Nanobody variants against a HesB/YadR/YfhF-family protein

A tyrosine on a beta strand marked this binding site on a HesB/YadR/YfhF-family protein from Desulfovibrionaceae, alongside a histidine, methionines and several acidic residues. The structures and binding effects described here were all computed, and only experiments could confirm them.

The target sequence: MFTLTVPAAMLDKLRAMLAEEDDGTCVRLREYKHGSGCSSKVILGLGMEEQDMDEDVRVDVEDVPFIAEKDFLVKYGTVFTLSFNDNNEVLLFAEQA

The starting nanobody: EVQLVESGGRLVRTGGSLRLSCAASGRIRSHYYMGWFRQAPGKEREVVAAILRSGGTTWHADFVKGRFTISRDNAKNTVYLQMNSLKPEDTAVYYCAAINALFPRALDADYWGQGTQVTVSS

Computed backbone of the complex, before any changes:
């Protein structure tokens, strides 16, 4: 189980994006490497994947399904917040509760 | 294994046009974006444009909006970047990439091409 705070405007965008995908597609909380080579660092963000019934935990925020791997939740905790930055880009924060 | 091969980069004059191609071999999942990044000397790599594999959703960076258009041909497993009204500041190595991210950012991608040089002269 995890909790996720999502702005209403972001839920609207996610609904529109999911409507373009095959049934069963979920929004995945995941890591991304930022930068290149030896100076890369890890940033959190969103992708799209089908749920892995064995390895994923699923939480629906309204009609939008979110998934995260169990190992991801062990590493980052169970409380997350989504927001937009000044460039209208998605930011995902782990609250470390 | 997925391989991405860019082509079409060359020298063009300011105001000119150029079309880049990216051929993918192997399987790209339907929910991945394919896109173009660029890196000028001494600068960080930045996202230029992205298109969902289905072709329904596109995104363009503000600095190229109205000048560059991303498109795809699913039958050829190929993504294109049409570049119009080229400026010297568009000079860079352009990379094709496959990205599993909902909102493309100047982030790393899951698969990268080798790059194609675009040079825009005065």
């Amino acid at each position: 189980m995890f909790t996720l705070t999502v702005p209403a405007a972001m839920l609207d965008k996610l609904r529109a994006m999911l409507a373009e995908e095959d049934d069963g597609t979920c929004v995945r909380l995941r890591e991304y490497k930022h930068g290149s080579g030896c100076s890369s660092k890890v940033i959190l963000g969103l992708g799209m994947e089908e749920q892995d019934m064995d390895e994923d935990v699923r939480v629906d925020v309204e009609d939008v399904p979110f998934i995260a791997e169990k190992d991801f939740l062990v590493k980052y905790g169970t409380v997350f917040t989504l927001s937009f930055n000044d460039n209208n880009e998605v930011l995902l924060f782990a609250e470390q509760a | 294994e997925v391989q991405l091969v860019e082509s079409g980069g060359r020298l063009v004059r300011t105001g000119g046009s150029l079309r880049l191609s990216c051929a993918a071999s192997g399987r790209i999942r339907s929910h991945y974006y394919m896109g173009w990044f660029r890196q000028a000397p001494g600068k960080e790599r930045e996202v230029v444009a992205a298109i969902l594999r289905s072709g329904g959703t596109t995104w363009h960076a503000d600095f190229v909006k109205g000048r560059f258009t991303i498109s795809r041909d699913n039958a050829k497993n190929t993504v294109y970047l049409q570049m119009n009204s080229l400026k010297p500041e568009d000079t860079a190595v352009y990379y094709c990439a496959a990205i599993n991210a909902l909102f493309p950012r100047a982030l790393d991608a899951d698969y990268w091409g080798q790059g194609t040089q675009v040079t825009v002269s005065s």

At the start, the binder relied mostly on its CDR3 loop. Its A101 lay against target Y32, L102 nestled among residues including target M17 and L46, and R105 paired with target E89. From here on, residues belong to the binder unless labelled as the target's.

The first variant, Y33->T/L107->H, raised predicted affinity and became the current lead. In CDR1, threonine gave up a marginal contact with target M17, while in CDR3, histidine rested against target H34 as leucine had. R29 gained a salt bridge to target E21, and D110 lost one to target R30. Neither mutation could be credited alone.

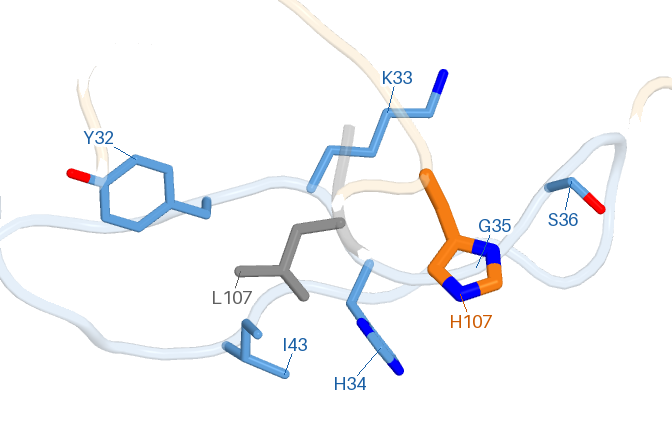
L107->H near target K33, H34 and G35, with the old side chain gray, the new one orange and target residues blue. The close-ups each come from a single predicted structure, whose polar contacts are dashed; only those that persist from model to model count as bonds in the text.

With A101->V in CDR3, predicted affinity fell sharply. Alanine had sat against target Y32, and with valine no reliable pose emerged. There was probably too little room beside the ring for a branched side chain.

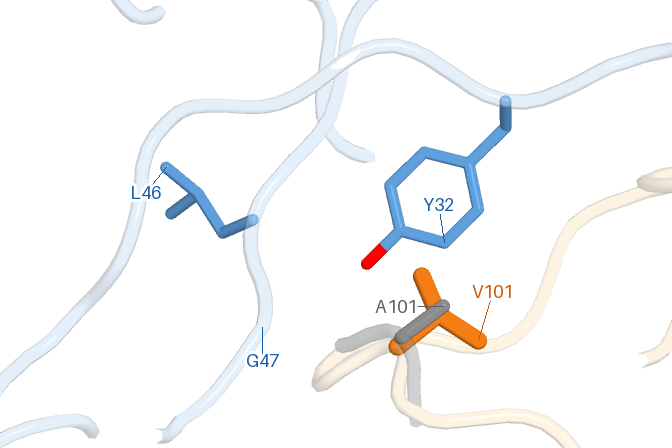
A101->V beside target Y32, L46 and G47.

S30->D in CDR1 gave much higher predicted affinity and was carried forward. Serine had hydrogen-bonded to target E20, whereas aspartate made no lasting contact. R29 moved from target E21 to target M48 and E50, and binder Y32 replaced H31 in bonding to target E21. A negative charge near this acidic patch may have rearranged the loop.

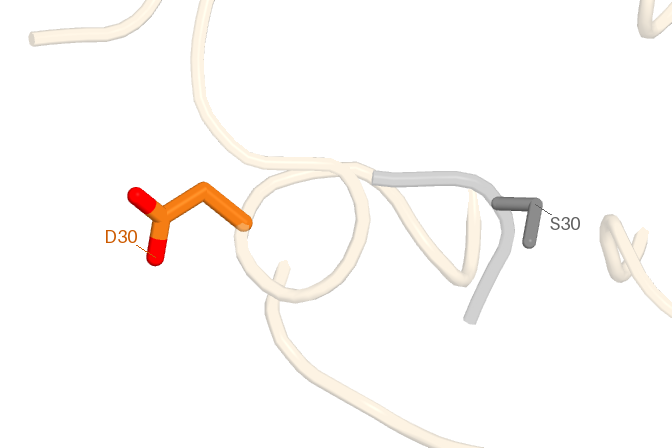
S30->D, with the old binder laid onto the new pose and no target residue close enough to draw.

Predicted affinity dropped steeply with the CDR3 pair N100->R/D108->E. N100 had hydrogen-bonded to target Y32 and M48, and D108 had leaned on target K33. The variant could not be placed with confidence, and the effects of its mutations could not be separated.

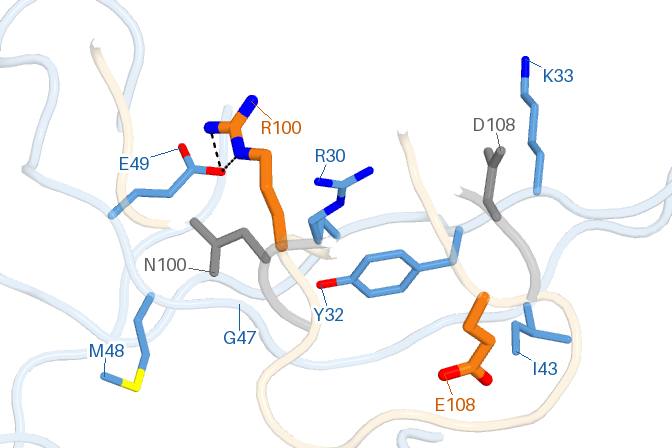
N100->R/D108->E among target Y32, K33, M48 and E49.

For R53->K in CDR2, predicted affinity was far lower. Neither side chain held a steady contact, yet the pose shifted, breaking the links of R29 to target M48 and E50 and of binder Y32 to target E21. The contacts did not reveal why so mild a mutation moved the binder.

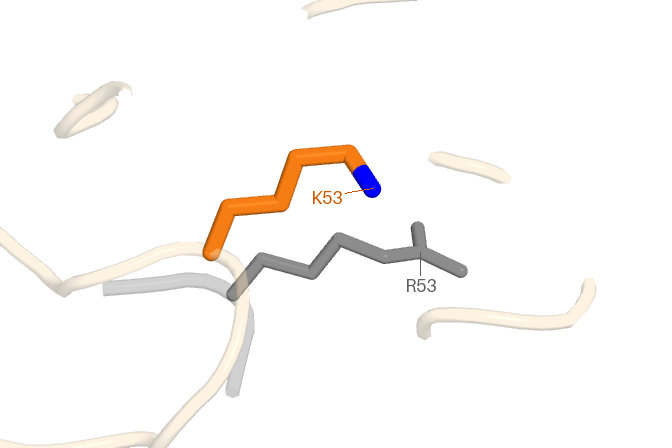
R53->K, with the old binder laid onto the new pose and no target residue within drawing range.

S54->V/H107->L lowered predicted affinity greatly. Valine in CDR2 settled against target M17, which serine had only grazed. Leucine still met target H34 but lacked the hydrogen bonds that histidine by then made to the backbone of target K33 and G35, and the pose shifted. Either mutation could have contributed.

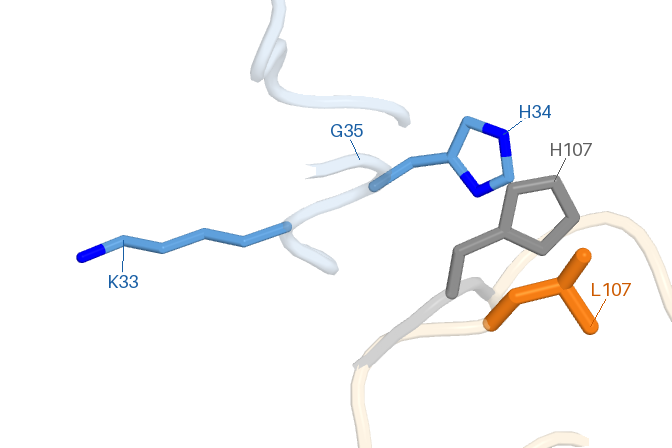
H107->L beside target K33, H34 and G35.

Predicted affinity rose with F103->N in CDR3, and this variant became the current lead. Phenylalanine had pressed against target V90, whereas asparagine hydrogen-bonded to that residue's backbone, suggesting that a small amide suited this stretch of strand. The pose also shifted: R29 and H31 returned to target E21, and R27 formed a salt bridge with target D22.

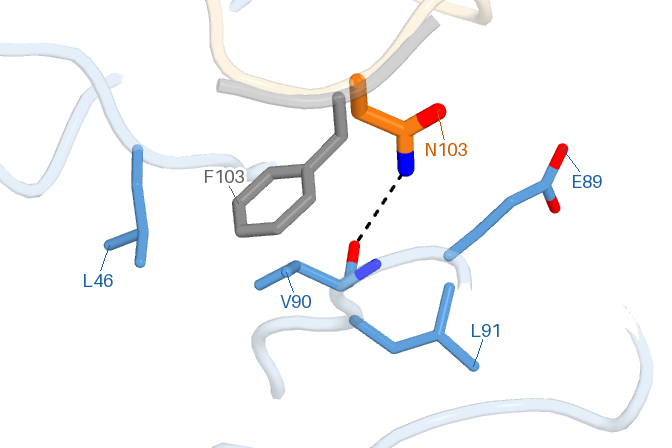
F103->N near target L46, E89, V90 and L91.

With H107->F, predicted affinity was lower. Phenylalanine kept the backbone pairing with target K33 and lay against target H34 and G35, but the hydrogen bond to the target G35 backbone disappeared. A ring without polar atoms apparently replaced only part of what histidine did.

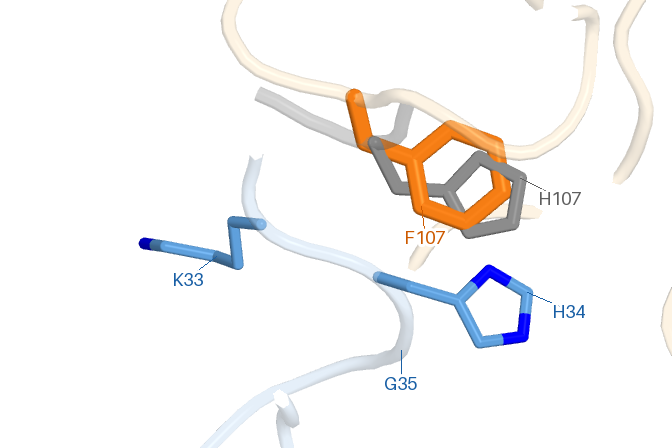
H107->F beside target K33, H34 and G35.

R105->N in CDR3 left predicted affinity essentially unchanged, and the current lead stayed. Asparagine gave up the salt bridge to target E89, kept the backbone hydrogen bond to target H34 and touched target I43. The salt bridge therefore seemed dispensable, or else the new contacts made up for it.

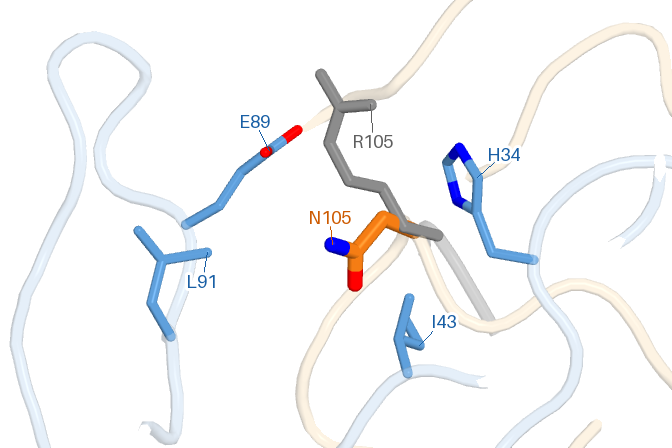
R105->N among target H34, I43, E89 and L91.

On its own, S54->V sent predicted affinity far down. Both serine and valine merely brushed target M17, so the local contacts explained little. Farther off, framework V47 lost its hydrogen bond to target S36, and W59 in CDR2 came away from target H34, hinting at an indirect cost.

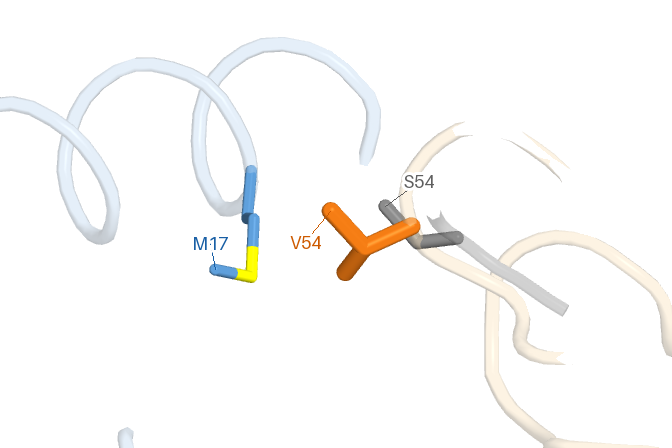
S54->V next to target M17.

A large fall in predicted affinity followed A106->D in CDR3. Alanine had been tucked against target Y32, while aspartate engaged target H34 in a shifted pose, with V47 and W59 losing their hold. A charged group was probably a poor substitute for a methyl beside the aromatic ring.

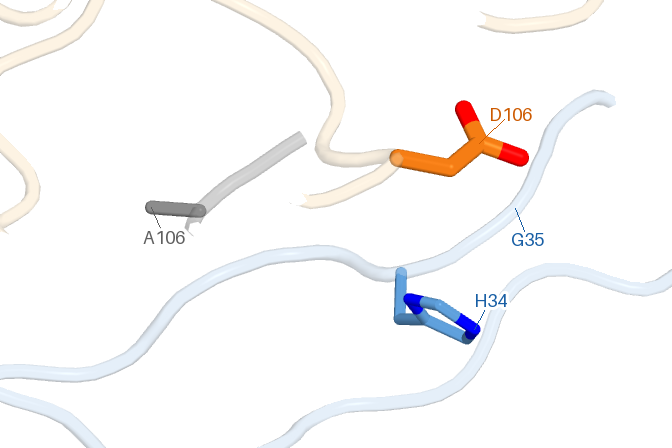
A106->D near target H34 and G35, with the old binder laid onto the new pose.

N100->Q had far lower predicted affinity than the current lead. Asparagine had bonded through its backbone to target Y32 and through its side chain to the backbone of target M48. Glutamine yielded no dependable pose. It carries the same amide one carbon farther out, so reach seemed to matter.

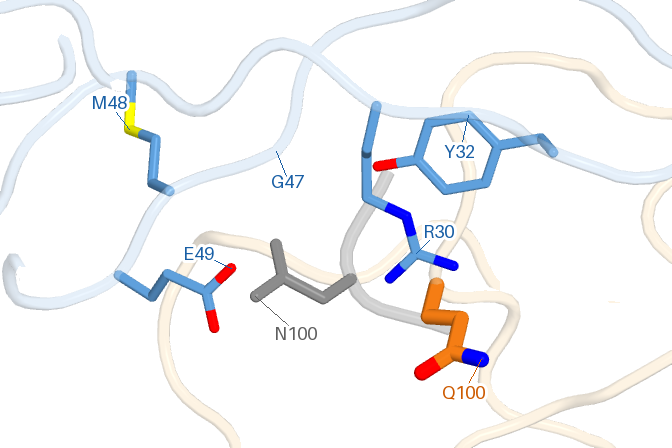
N100->Q near target Y32, G47 and M48, with the variant laid onto the earlier design's pose.

After H107->Q, predicted affinity fell a long way. Glutamine only skimmed target K33, H34 and G35, where histidine had been firmly seated, and the V47 and W59 contacts went too. Polarity alone appeared insufficient here.

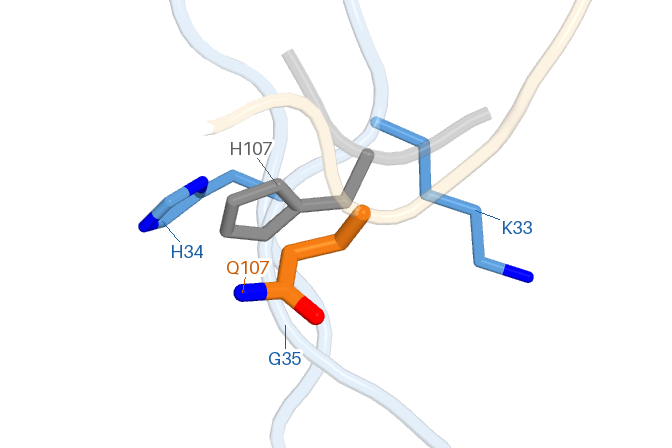
H107->Q beside target K33, H34 and G35.

Predicted affinity was much lower for P104->T in CDR3. Proline had lightly touched target E89, and threonine made only faint contacts around target I43 and L46. N103 switched to bonding target V90 through its own backbone, while V47 and W59 lost packing. Proline's rigid ring may have been holding the loop in shape.

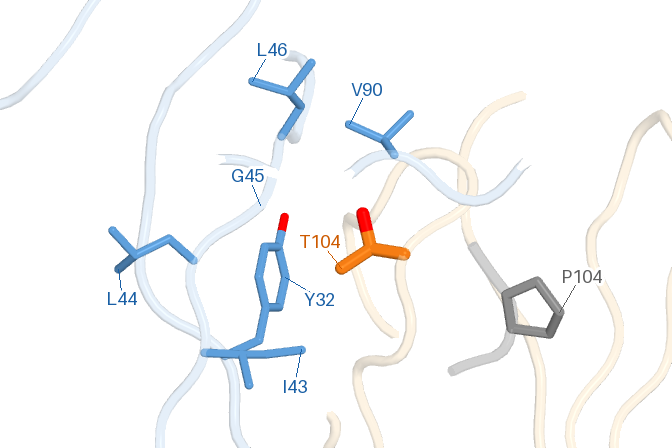
P104->T near target I43, G45, L46 and V90, with the old binder laid onto the new pose.

H107->L, this time alone, cut predicted affinity heavily. Leucine preserved the backbone pairing with target K33 and covered target H34 and G35, but its side chain could not hydrogen-bond to the latter. V47 also let go of target G35 and S36, suggesting a looser grip on that loop.

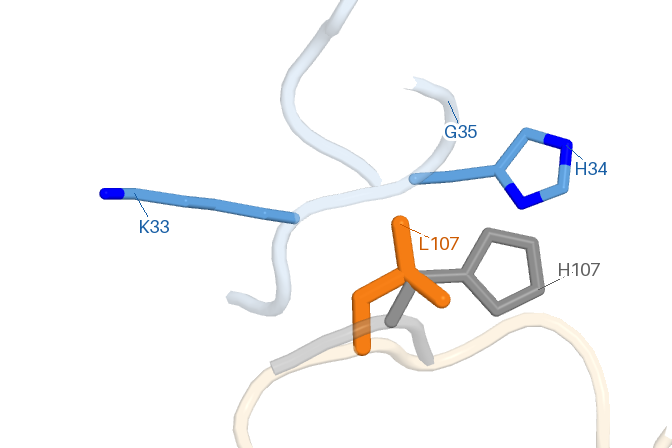
H107->L with target K33, H34 and G35.

With L102->W in CDR3, predicted affinity fell markedly. Tryptophan retained leucine's contacts with target M17 and L46 and also reached target K13, L14 and V90, but H31 lost its hydrogen bond to target M48. Although it touched more of the target, the large ring may have crowded this hydrophobic patch.

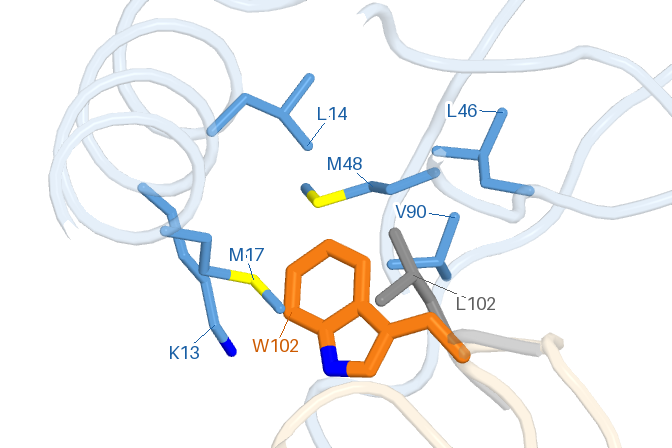
L102->W among target K13, L14, M17, L46 and V90.

The variant H107->D came out far lower in predicted affinity. Aspartate hydrogen-bonded to target H34 and G35 but lost the backbone pairing with target K33, and V47 and W59 disengaged. Keeping the bond to target G35 was apparently not enough.

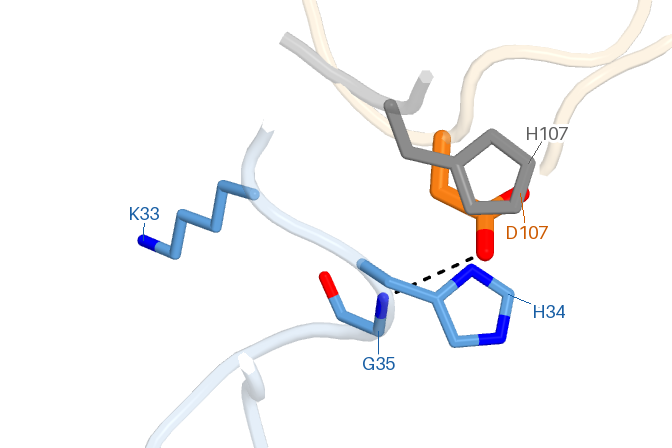
H107->D beside target K33, H34 and G35.

H107->Y likewise brought a steep fall in predicted affinity. Tyrosine lay against target K33, H34 and I43 without histidine's hydrogen bonds to the target backbone. Its longer ring probably could not sit in the same way.

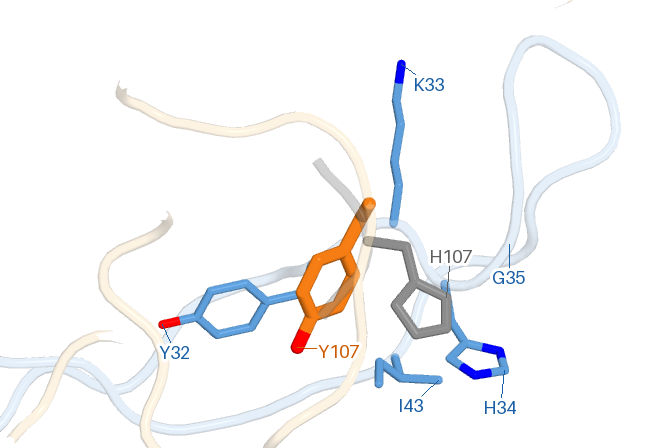
H107->Y among target K33, H34, G35 and I43.

For D30->T in CDR1, predicted affinity was much lower. Threonine hydrogen-bonded to target E20, as serine once had, where aspartate had no steady partner. Both hydroxyl residues thus trailed aspartate, perhaps because that bond held the loop less favorably, though the contacts did not settle the matter.

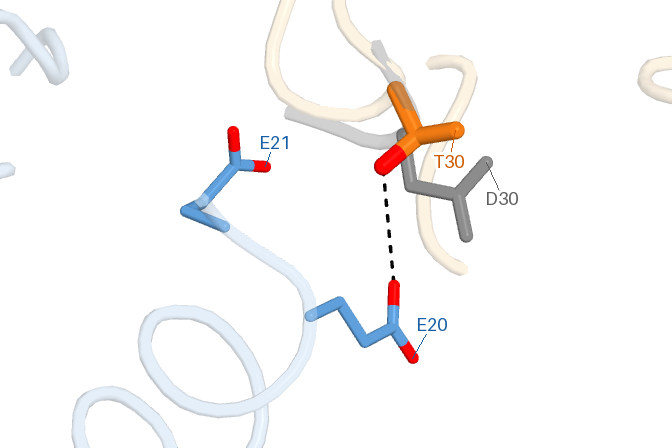
D30->T near target E20 and E21.

The best design overall was the lead established by F103->N. It carried S30->D/Y33->T/F103->N/L107->H, its interface was modelled with confidence, and its predicted affinity was far higher than at the start.

Its sequence: EVQLVESGGRLVRTGGSLRLSCAASGRIRDHYTMGWFRQAPGKEREVVAAILRSGGTTWHADFVKGRFTISRDNAKNTVYLQMNSLKPEDTAVYYCAAINALNPRAHDADYWGQGTQVTVSS

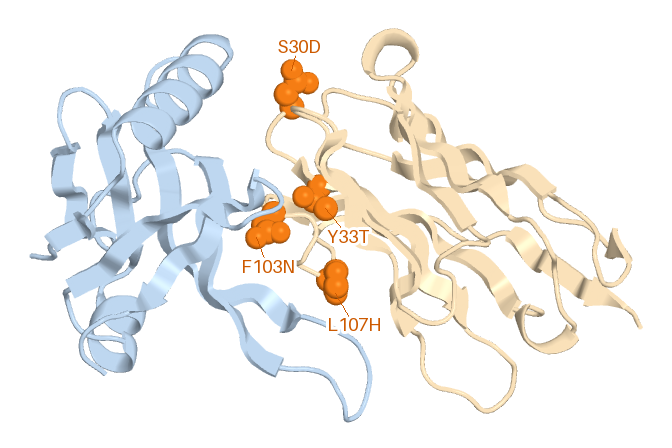
The final complex, with the target pale blue, the binder pale orange and the side chains that differ from the start as orange spheres.

The predictions favored a CDR3 fitted closely to the target's strands. That meant small alanines at 101 and 106 beside I99 against target Y32, leucine at 102 against target M17 and L46, short amides at 100 and 103 for the backbone of target M48 and V90, and proline at 104. At 107 they favored histidine, the only residue tried that bonded to both target K33 and G35. Position 105 accepted either arginine or asparagine.

Around that core, the favored design set R27, R29 and H31 against the acidic patch of target E21 and D22, with V47 and W59 along target H34 to S36. Aspartate at 30, arginine at 53 and serine at 54 were preferred despite little direct contact. The predictions argued against extra bulk at 100 to 102, a negative charge at 106, and mutations that loosened V47 and W59 from the target.